# A nanobody against antibiotic biosynthesis monooxygenase

The target is an antibiotic biosynthesis monooxygenase from Gammaproteobacteria.

Target sequence: MFIVTVVFEIKPEKLQNFMTEMLLQADNSLLLEPDCHQFDVCQETDEPNRVFLYEVYSNEPAFQVHLASEHFATFSAHTHEWINEKTVNTWLRS

Starting nanobody, numbered sequentially along the chain: EVQLVESGGGVVQPGGSLRLSCVASRITRSFDAMAWYRQTPGNQRDWLATILSDGATAYADSVKGRFTVSRDNAKNTVYLQMNSLRPEDTALYYCRDQLYDYWGQGTLVTVSS

Computed backbone of the complex, before any changes:
């Protein structure tokens, strides 16, 4: 399994809007991408503006399909001004 | 830090063609996904096309058949070939790194007589 983790730092005044879009994107990935097996959206317990994603794909090409998807592009276009920082790491699940 | 620089915009008559370029610094991952968007004043950015590191592509319905995205990985450059241009294609065109969420400053395309 190919694992992707993301940490966002979101503008506090846009957090609710971002969470609406982020949850829609998570649902779309699970519905529309057969090789997206898990997509968790989490907020840090003491800093809710810090949003963590845990994403599971069959392999790295499946993650590339996610990056090429229209629903990901729509999410990106809607949210880009609300994001202060995005950090991405990739992993192989042993 | 990734920097993206678009070029190739200009003024063209309806039915004409333009080729846009996006040069990226510091793209080091073989699986990077690059995309083109456009924006008109007062509107959200519209996705146009994405190209993966292996050359696979996806297009928005509005431009399918008229626009072609391609890449030269050795030059860290992505291209957008725009054919059969229409006045409604007038916009500021951006490239984006889909993984890292970096945007260029855009290149202006004007389709007018």
């Amino acid at each position: 399994m190919f694992i992707v983790t993301v940490v966002f730092e979101i503008k506090p005044e846009k957090l609710q809007n971002f969470m609406t879009e982020m949850l829609l994107q998570a649902d779309n990935s699970l519905l529309l991408e057969p090789d997206c097996h898990q997509f968790d959206v989490c907020q840090e317990t003491d800093e809710p503006n810090r949003v963590f994603l845990y994403e599971v794909y069959s392999n790295e090409p499946a993650f590339q399909v996610h990056l090429a998807s229209e629903h990901f592009a729509t999410f990106s276009a809607h949210t880009h001004e609300w994001i202060n920082e995005k950090t991405v790491n990739t992993w192989l699940r042993s | 830090e990734v920097q993206l620089v678009e070029s190739g915009g200009g003024v063209v008559q309806p039915g004409g063609s333009l080729r846009l370029s996006c040069v990226a610094s510091r793209i080091t991952r073989s699986f990077d996904a690059m995309a083109w968007y456009r924006q008109t004043p007062g509107n959200q950015r519209d996705w146009l096309a994405t190209i993966l590191s292996d050359g696979a592509t996806a297009y928005a319905d509005s431009v399918k058949g008229r626009f072609t995205v391609s890449r030269d990985n050795a030059k860290n450059t992505v291209y957008l070939q725009m054919n059969s241009l229409r006045p409604e294609d007038t916009a500021l065109y951006y490239c984006r790194d889909q993984l890292y969420d970096y945007w260029g400053q855009g290149t202006l395309v004007t389709v007018s007589s």

All structures and all effects of edits described here are computed predictions, not measurements.

## CDR3 and the target's helix and strand surface

The first variant carries T50I+L99F, and its predicted affinity is lower than that of the starting design, which remains the reference. In the binder's CDR2, I50 rests against target A68 as threonine does. In CDR3, L99 lies against target F63, L67 and V88 and makes a backbone hydrogen bond to target K86. F99 keeps the nonpolar contacts and reaches target T90, but loses that bond. Binder R29 also gains a salt bridge to target E60, and binder D101 a contact with target K86, so added contacts alone do not guarantee a better design.

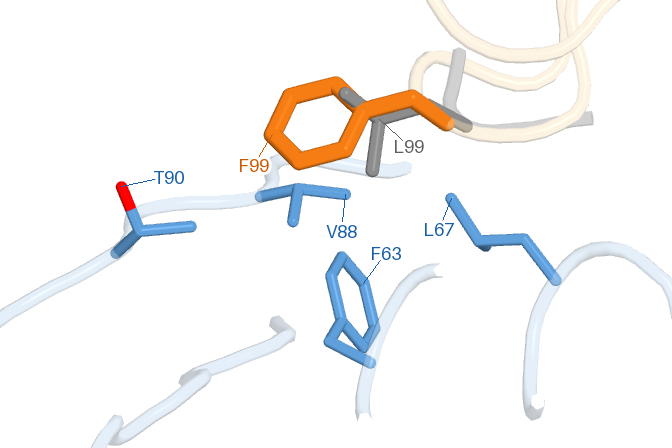
Binder edit L99F beside target F63, L67, V88 and T90, with the old side chain gray, the new one orange and target residues blue. The close-ups each come from a single predicted structure, whose polar contacts are dashed; the discussion ignores those that don't recur across predictions.

For L99N+D101N, the predicted binding verdict is much worse. The binder can no longer be placed reliably, so there are no new contacts to read. In the reference, CDR3 residue D101 only grazes target I83 and K86, whereas L99 covers a hydrophobic patch. Putting a polar amide on that patch is a plausible cost, although the pair does not separate the edits.

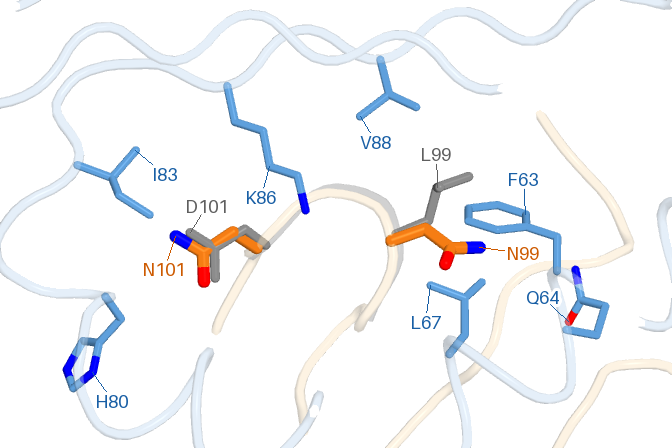
L99N+D101N laid onto the reference pose, near target F63, L67, I83, K86 and V88.

## CDR2 and CDR3 along the helical face

A56N on the binder leaves predicted binding about level with the reference. Neither alanine nor asparagine at this CDR2 position keeps a steady contact with the target, which probably explains why the added amide matters so little. The edit is not kept.

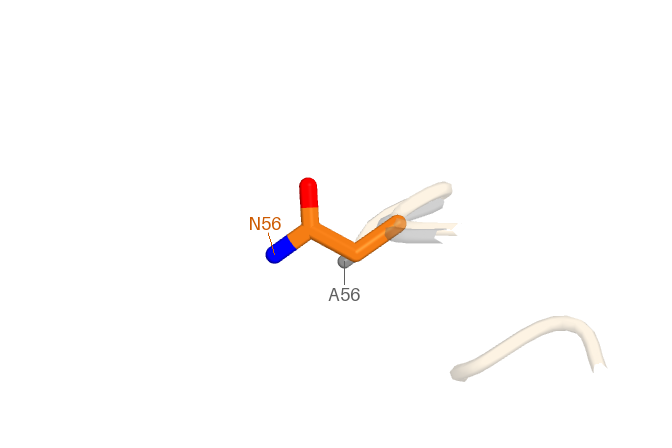
Binder edit A56N, with no target residue close enough to draw.

After L52H+R96Y, the expected affinity is far lower. In the reference, binder L52 in CDR2 leans on target Q64 and A68, and binder R96 in CDR3 hydrogen-bonds to target S76. R96 also lies near the like-charged target K86, so a neutral replacement could in principle relieve repulsion. Yet this variant has no dependable bound arrangement. Either ring may fit poorly in place of a more flexible chain.

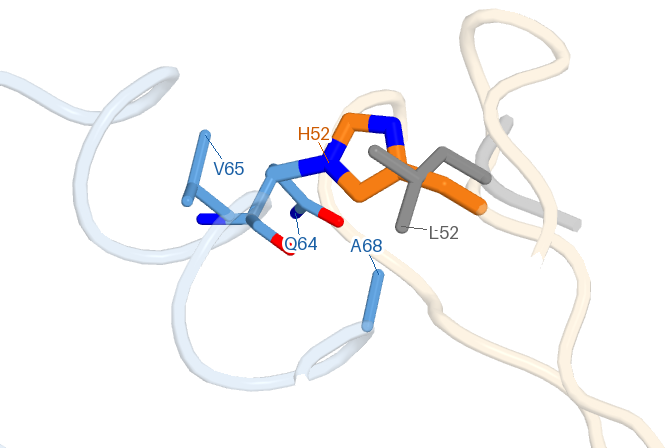
Binder edit L52H beside target Q64, V65 and A68.

The computed verdict on D54L is that binding worsens. This CDR2 position makes no lasting target contact as either aspartate or leucine, so the contacts do not explain the loss. In this variant a charged group gives way to a greasy one with no partner, and the starting design stays the reference.

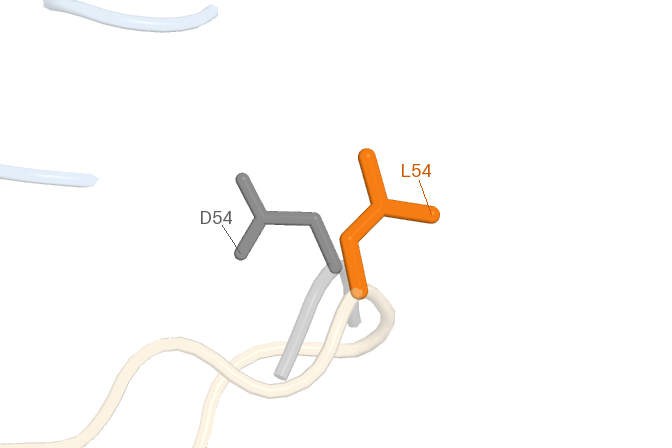
Binder edit D54L, with no target residue near enough to be shown.

T50I+L52M on the binder sends predicted binding far below the reference. Locally little changes: I50 still meets target A68, and M52 meets target Q64 and A68 as leucine does. The losses appear in CDR3, where binder L99 gives up its backbone hydrogen bond to target K86 and its contact with target V88. Reshaping these CDR2 side chains may shift how the whole nanobody sits.

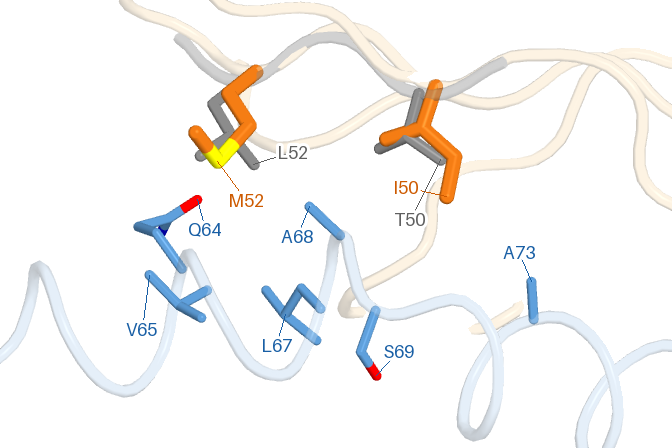
Binder edits T50I+L52M near target Q64, V65, L67, A68, S69 and A73.

After L52A+Q98W, the modelled affinity is much lower, and no trustworthy complex emerges. Alanine removes most of the side chain that binder L52 lays on target Q64 and A68. Tryptophan adds a large double ring in CDR3, where binder Q98 meets target F72. Lost packing, crowding or both could be responsible.

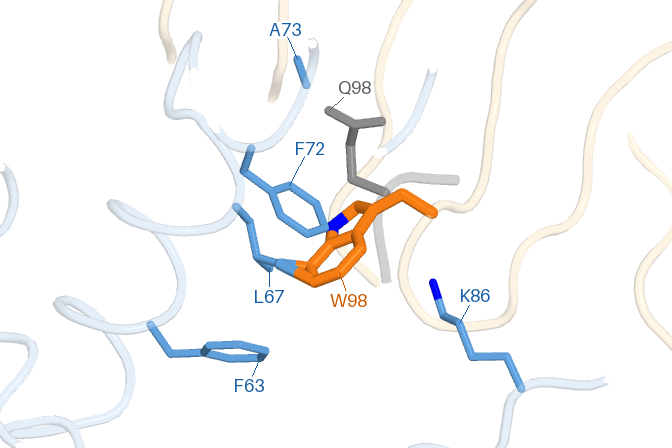
Binder edit Q98W among target F63, L67, F72, A73 and K86.

For R96Y+Q98M, the verdict is a large drop in predicted binding. Binder Y96 touches target S76 but lacks arginine's hydrogen bond to it, while M98 keeps the contact with target F72 and adds A73. Binder D101 settles against target K86, and L99 loses its backbone bond to that lysine. Both variants containing R96Y fare badly, suggesting that arginine's hydrogen bond or shape is worth more than relief from a nearby positive charge, though neither tests it alone.

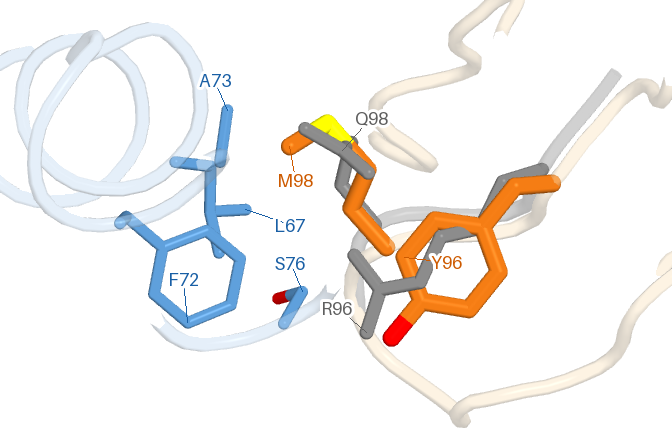
Binder edits R96Y+Q98M beside target L67, F72, A73 and S76.

R29Q+T50V on the binder keeps expected binding roughly flat against the reference. In CDR1, Q29 loses the hydrogen bond that R29 makes to target T90 and finds no stable replacement. V50, close to threonine in size and shape, still sits on target A68. Unless the edits offset each other, neither that bond nor the threonine hydroxyl seems essential. The pair is not carried forward.

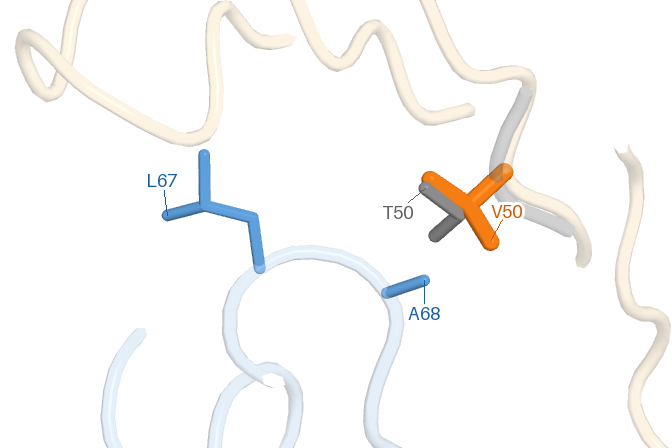
Binder edit T50V beside target L67 and A68.

## The loop edges near target A68 and K86

After S53R+A58T, the predicted affinity is higher, and this variant becomes the reference. Both edits lie in CDR2. Binder A58 only brushes target A68, whereas T58 nestles against it and hydrogen-bonds to its backbone. Position 53 has no steady target contact before or after. Threonine, with a hydroxyl to offer the backbone, is the more visible explanation, but a contribution from arginine cannot be excluded.

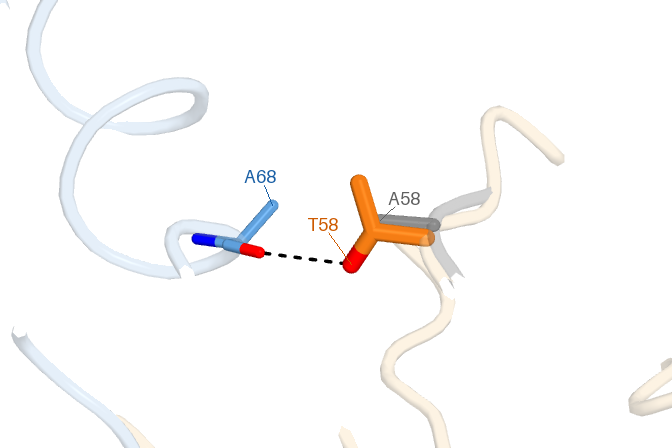
Binder edit A58T next to target A68.

The modelled binding verdict for L52Y+L99F is far worse. Both binder leucines become larger aromatic residues, one facing target Q64 and A68 and the other target F63, L67 and V88. The resulting placement is too uncertain to interpret. The rings may be too bulky or rigid for these sites, which would agree with the earlier pairs containing L52H or L99F.

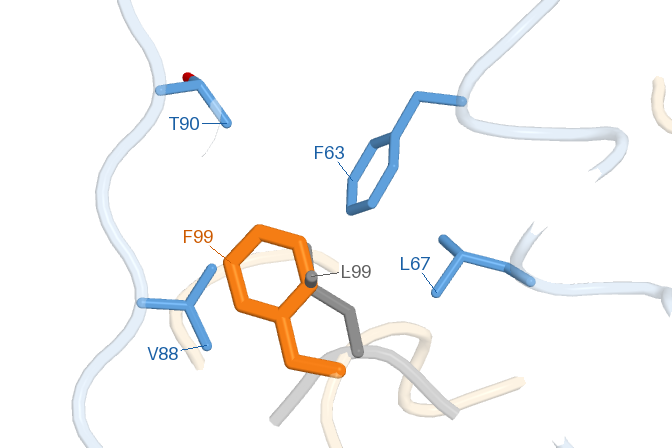
Binder edit L99F with target F63, L67, V88 and T90.

L52M+D101N on the binder brings computed binding down from the reference. M52 retains leucine's contacts with target Q64 and A68. N101 exchanges aspartate's glancing approach to target I83 and K86 for contact with target H80 and a hydrogen bond to its backbone. Binder Q98 also gains a hydrogen bond to the backbone of target L67. These apparent gains do not account for the decline, and neither edit is kept.

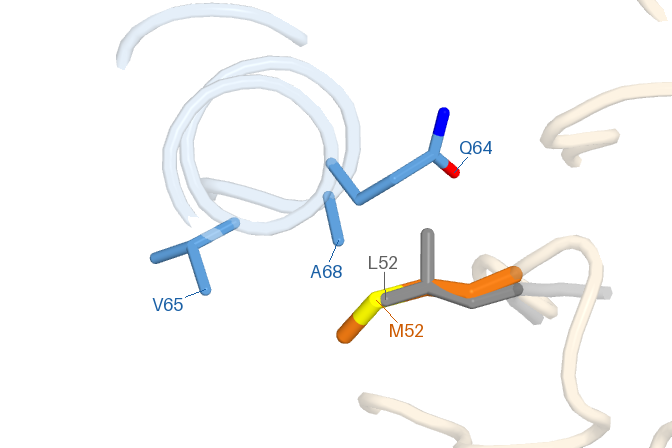
Binder edit L52M beside target Q64, V65 and A68.

After D101G, the expected affinity is higher, and the edit joins S53R+A58T in the reference. Glycine gives up aspartate's faint contacts with target I83 and K86 and makes no steady ones itself. New hydrogen bonds appear elsewhere, from binder D32 in CDR1 to target Q64, and from binder Y37 in the framework to the backbone of target A73. This single edit earns the credit, but its action looks indirect: removing the side chain or freeing the CDR3 backbone may let the binder seat better.

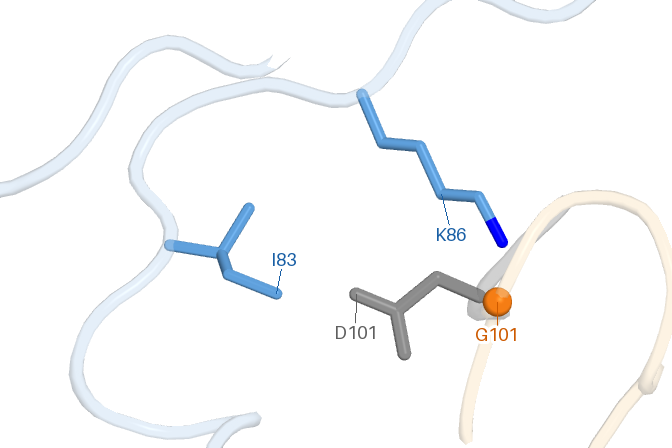
Binder edit D101G near target I83 and K86.

For T58V+L99N, the verdict is sharply worsened predicted binding. Binder V58 has no hydroxyl, loses the hydrogen bond to the backbone of target A68 and hardly reaches that residue. N99 keeps the contacts leucine has in this reference, namely target F63 and L67 and the backbone bond to target K86. Touching a hydrophobic patch is not the same as suiting it, however, because an amide must shed water to lie there. Either edit could contribute.

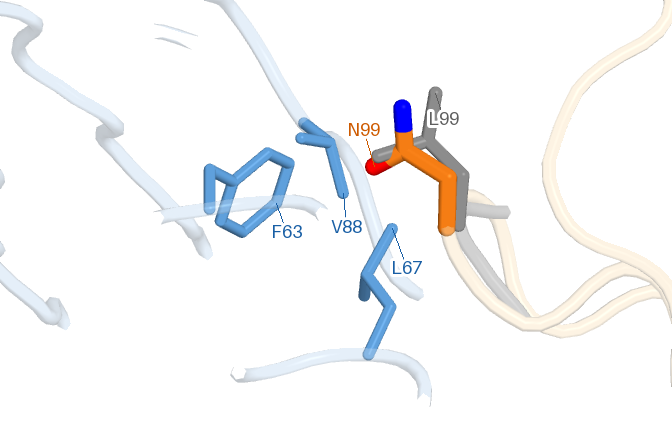
Binder edit L99N against target F63, L67 and V88.

## The loops around target E60, Q64 and L67

L52P+D54L on the binder moves predicted binding up, giving a new reference. P52 preserves the contacts with target Q64 and A68. L54, where aspartate has no steady partner, now lies against target E60 and Q64. The backbones of binder R53 and L54 hydrogen-bond to target Q64, and binder T58 adds close packing to its bond with target A68.

D54L alone is unfavorable in the starting design, so its effect appears to depend on context. Proline restricts the backbone and may hold CDR2 in a shape that brings leucine to the helix, although the edits already carried forward could also matter.

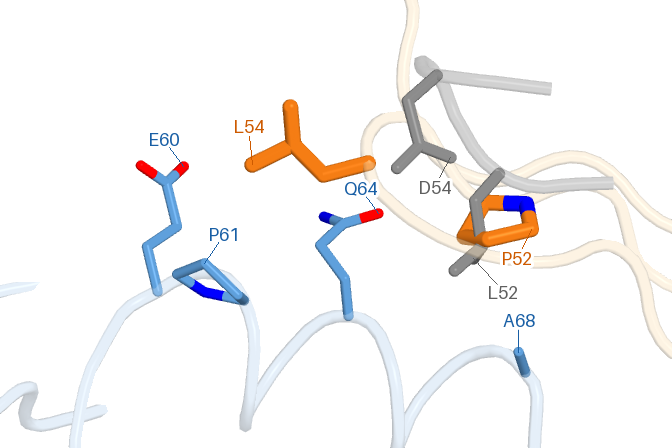
Binder edits L52P+D54L beside target E60, P61, Q64 and A68.

After R53Q+Q98K, the computed affinity is far lower, with no reliable docked arrangement. In the current reference, binder R53 forms a salt bridge with target E60, which neutral glutamine cannot reproduce. Binder Q98 rests on target F72, and lysine would bring a charge to that largely nonpolar neighborhood. Both are plausible costs.

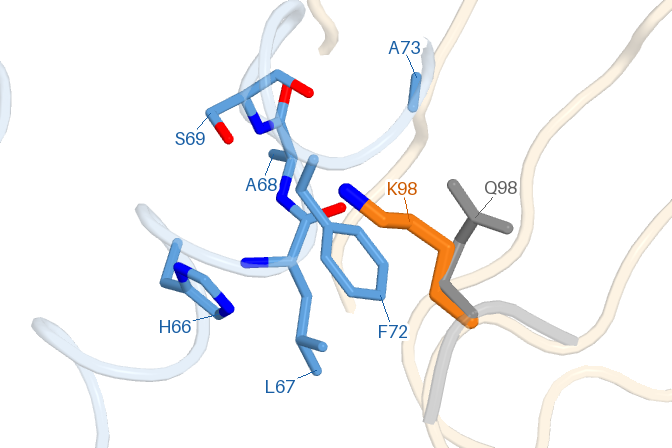
Q98K laid onto the reference pose, near target H66, L67, A68, S69, F72 and A73.

The predicted binding verdict for D32G+A33Q is much worse, and the binder's position is again uncertain. Both edits lie in CDR1. Glycine removes the side chain with which D32 hydrogen-bonds to target Q64. Glutamine puts a longer, polar group where the small A33 fits against target L67, and may crowd it. The pair cannot tell us which matters more.

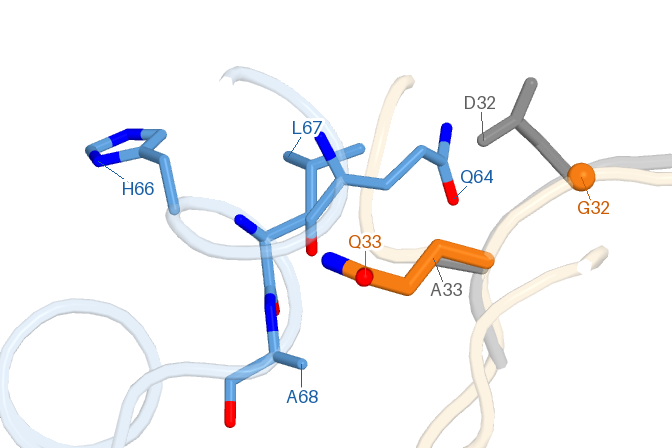
D32G+A33Q laid onto the reference pose, near target Q64, H66, L67 and A68.

L54G on the binder takes modelled binding below the reference, which stays unchanged. G54 only skims target Q64, losing leucine's packing against target E60 and Q64 and the backbone hydrogen bond to Q64. This single edit shows that leucine is preferred to glycine in the present loop. Glycine has the backbone atoms to make that bond, so its loss suggests that leucine also helps hold the loop in place.

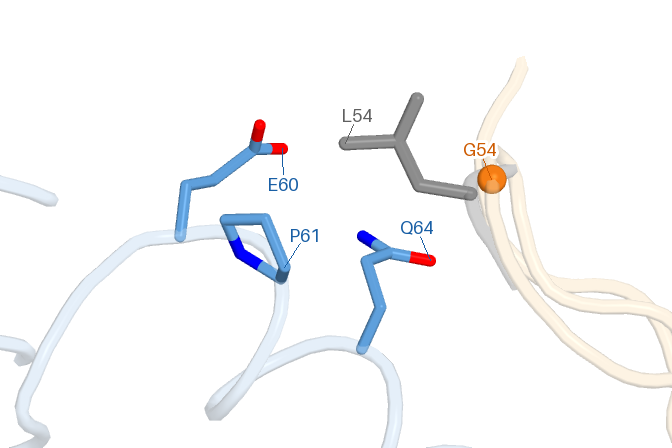
Binder edit L54G beside target E60, P61 and Q64.

## The whole interface

The best design carries L52P+S53R+D54L+A58T+D101G. It is predicted to bind far better than the starting nanobody, and its interface is modelled with confidence.

Final sequence: EVQLVESGGGVVQPGGSLRLSCVASRITRSFDAMAWYRQTPGNQRDWLATIPRLGATTYADSVKGRFTVSRDNAKNTVYLQMNSLRPEDTALYYCRDQLYGYWGQGTLVTVSS

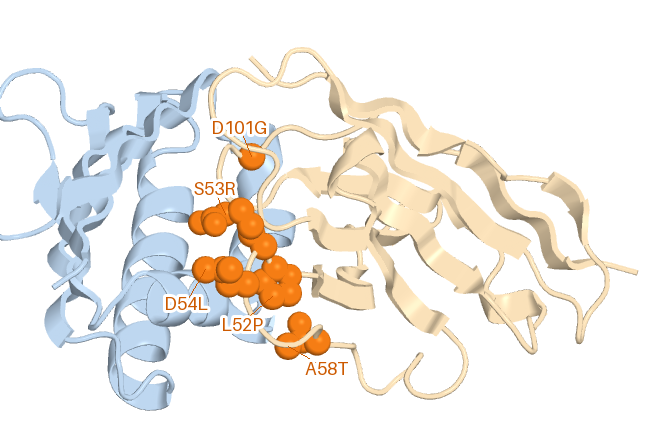
The final complex, with the target pale blue, the binder pale orange and side chains that differ from the start as orange spheres.

The predictions favor a CDR2 that fits closely along target E60, Q64 and A68. On the binder, that means proline at 52 together with leucine at 54, arginine at 53 opposite target E60, and threonine at 58 to bond with the backbone of target A68. Binder position 50 appears to suit a compact threonine or valine. In CDR1, the favored arrangement keeps D32 as a hydrogen-bond partner for target Q64 and a small A33 against target L67.

In CDR3, the predictions favor R96 bonded to target S76, Q98 against target F72, and an aliphatic L99 on target F63 and L67, with its backbone bonded to target K86. Glycine is preferred to aspartate at binder position 101. The binder's framework also carries part of the interface, with Y37 and W47 around target A73, Q44 at target H78, and R45 and W103 at target H80, though no variant tests these residues.

The predictions disfavor variants with aromatic rings at binder positions 52, 96, 98 or 99, isoleucine at 50, methionine or alanine at 52, lysine or methionine at 98, asparagine at 99, or glutamine at 33. These warnings all come from paired edits, so the blame on any one residue is tentative. Overall, this target appears to favor modest, well-fitted side chains on loops positioned for backbone hydrogen bonds over added bulk.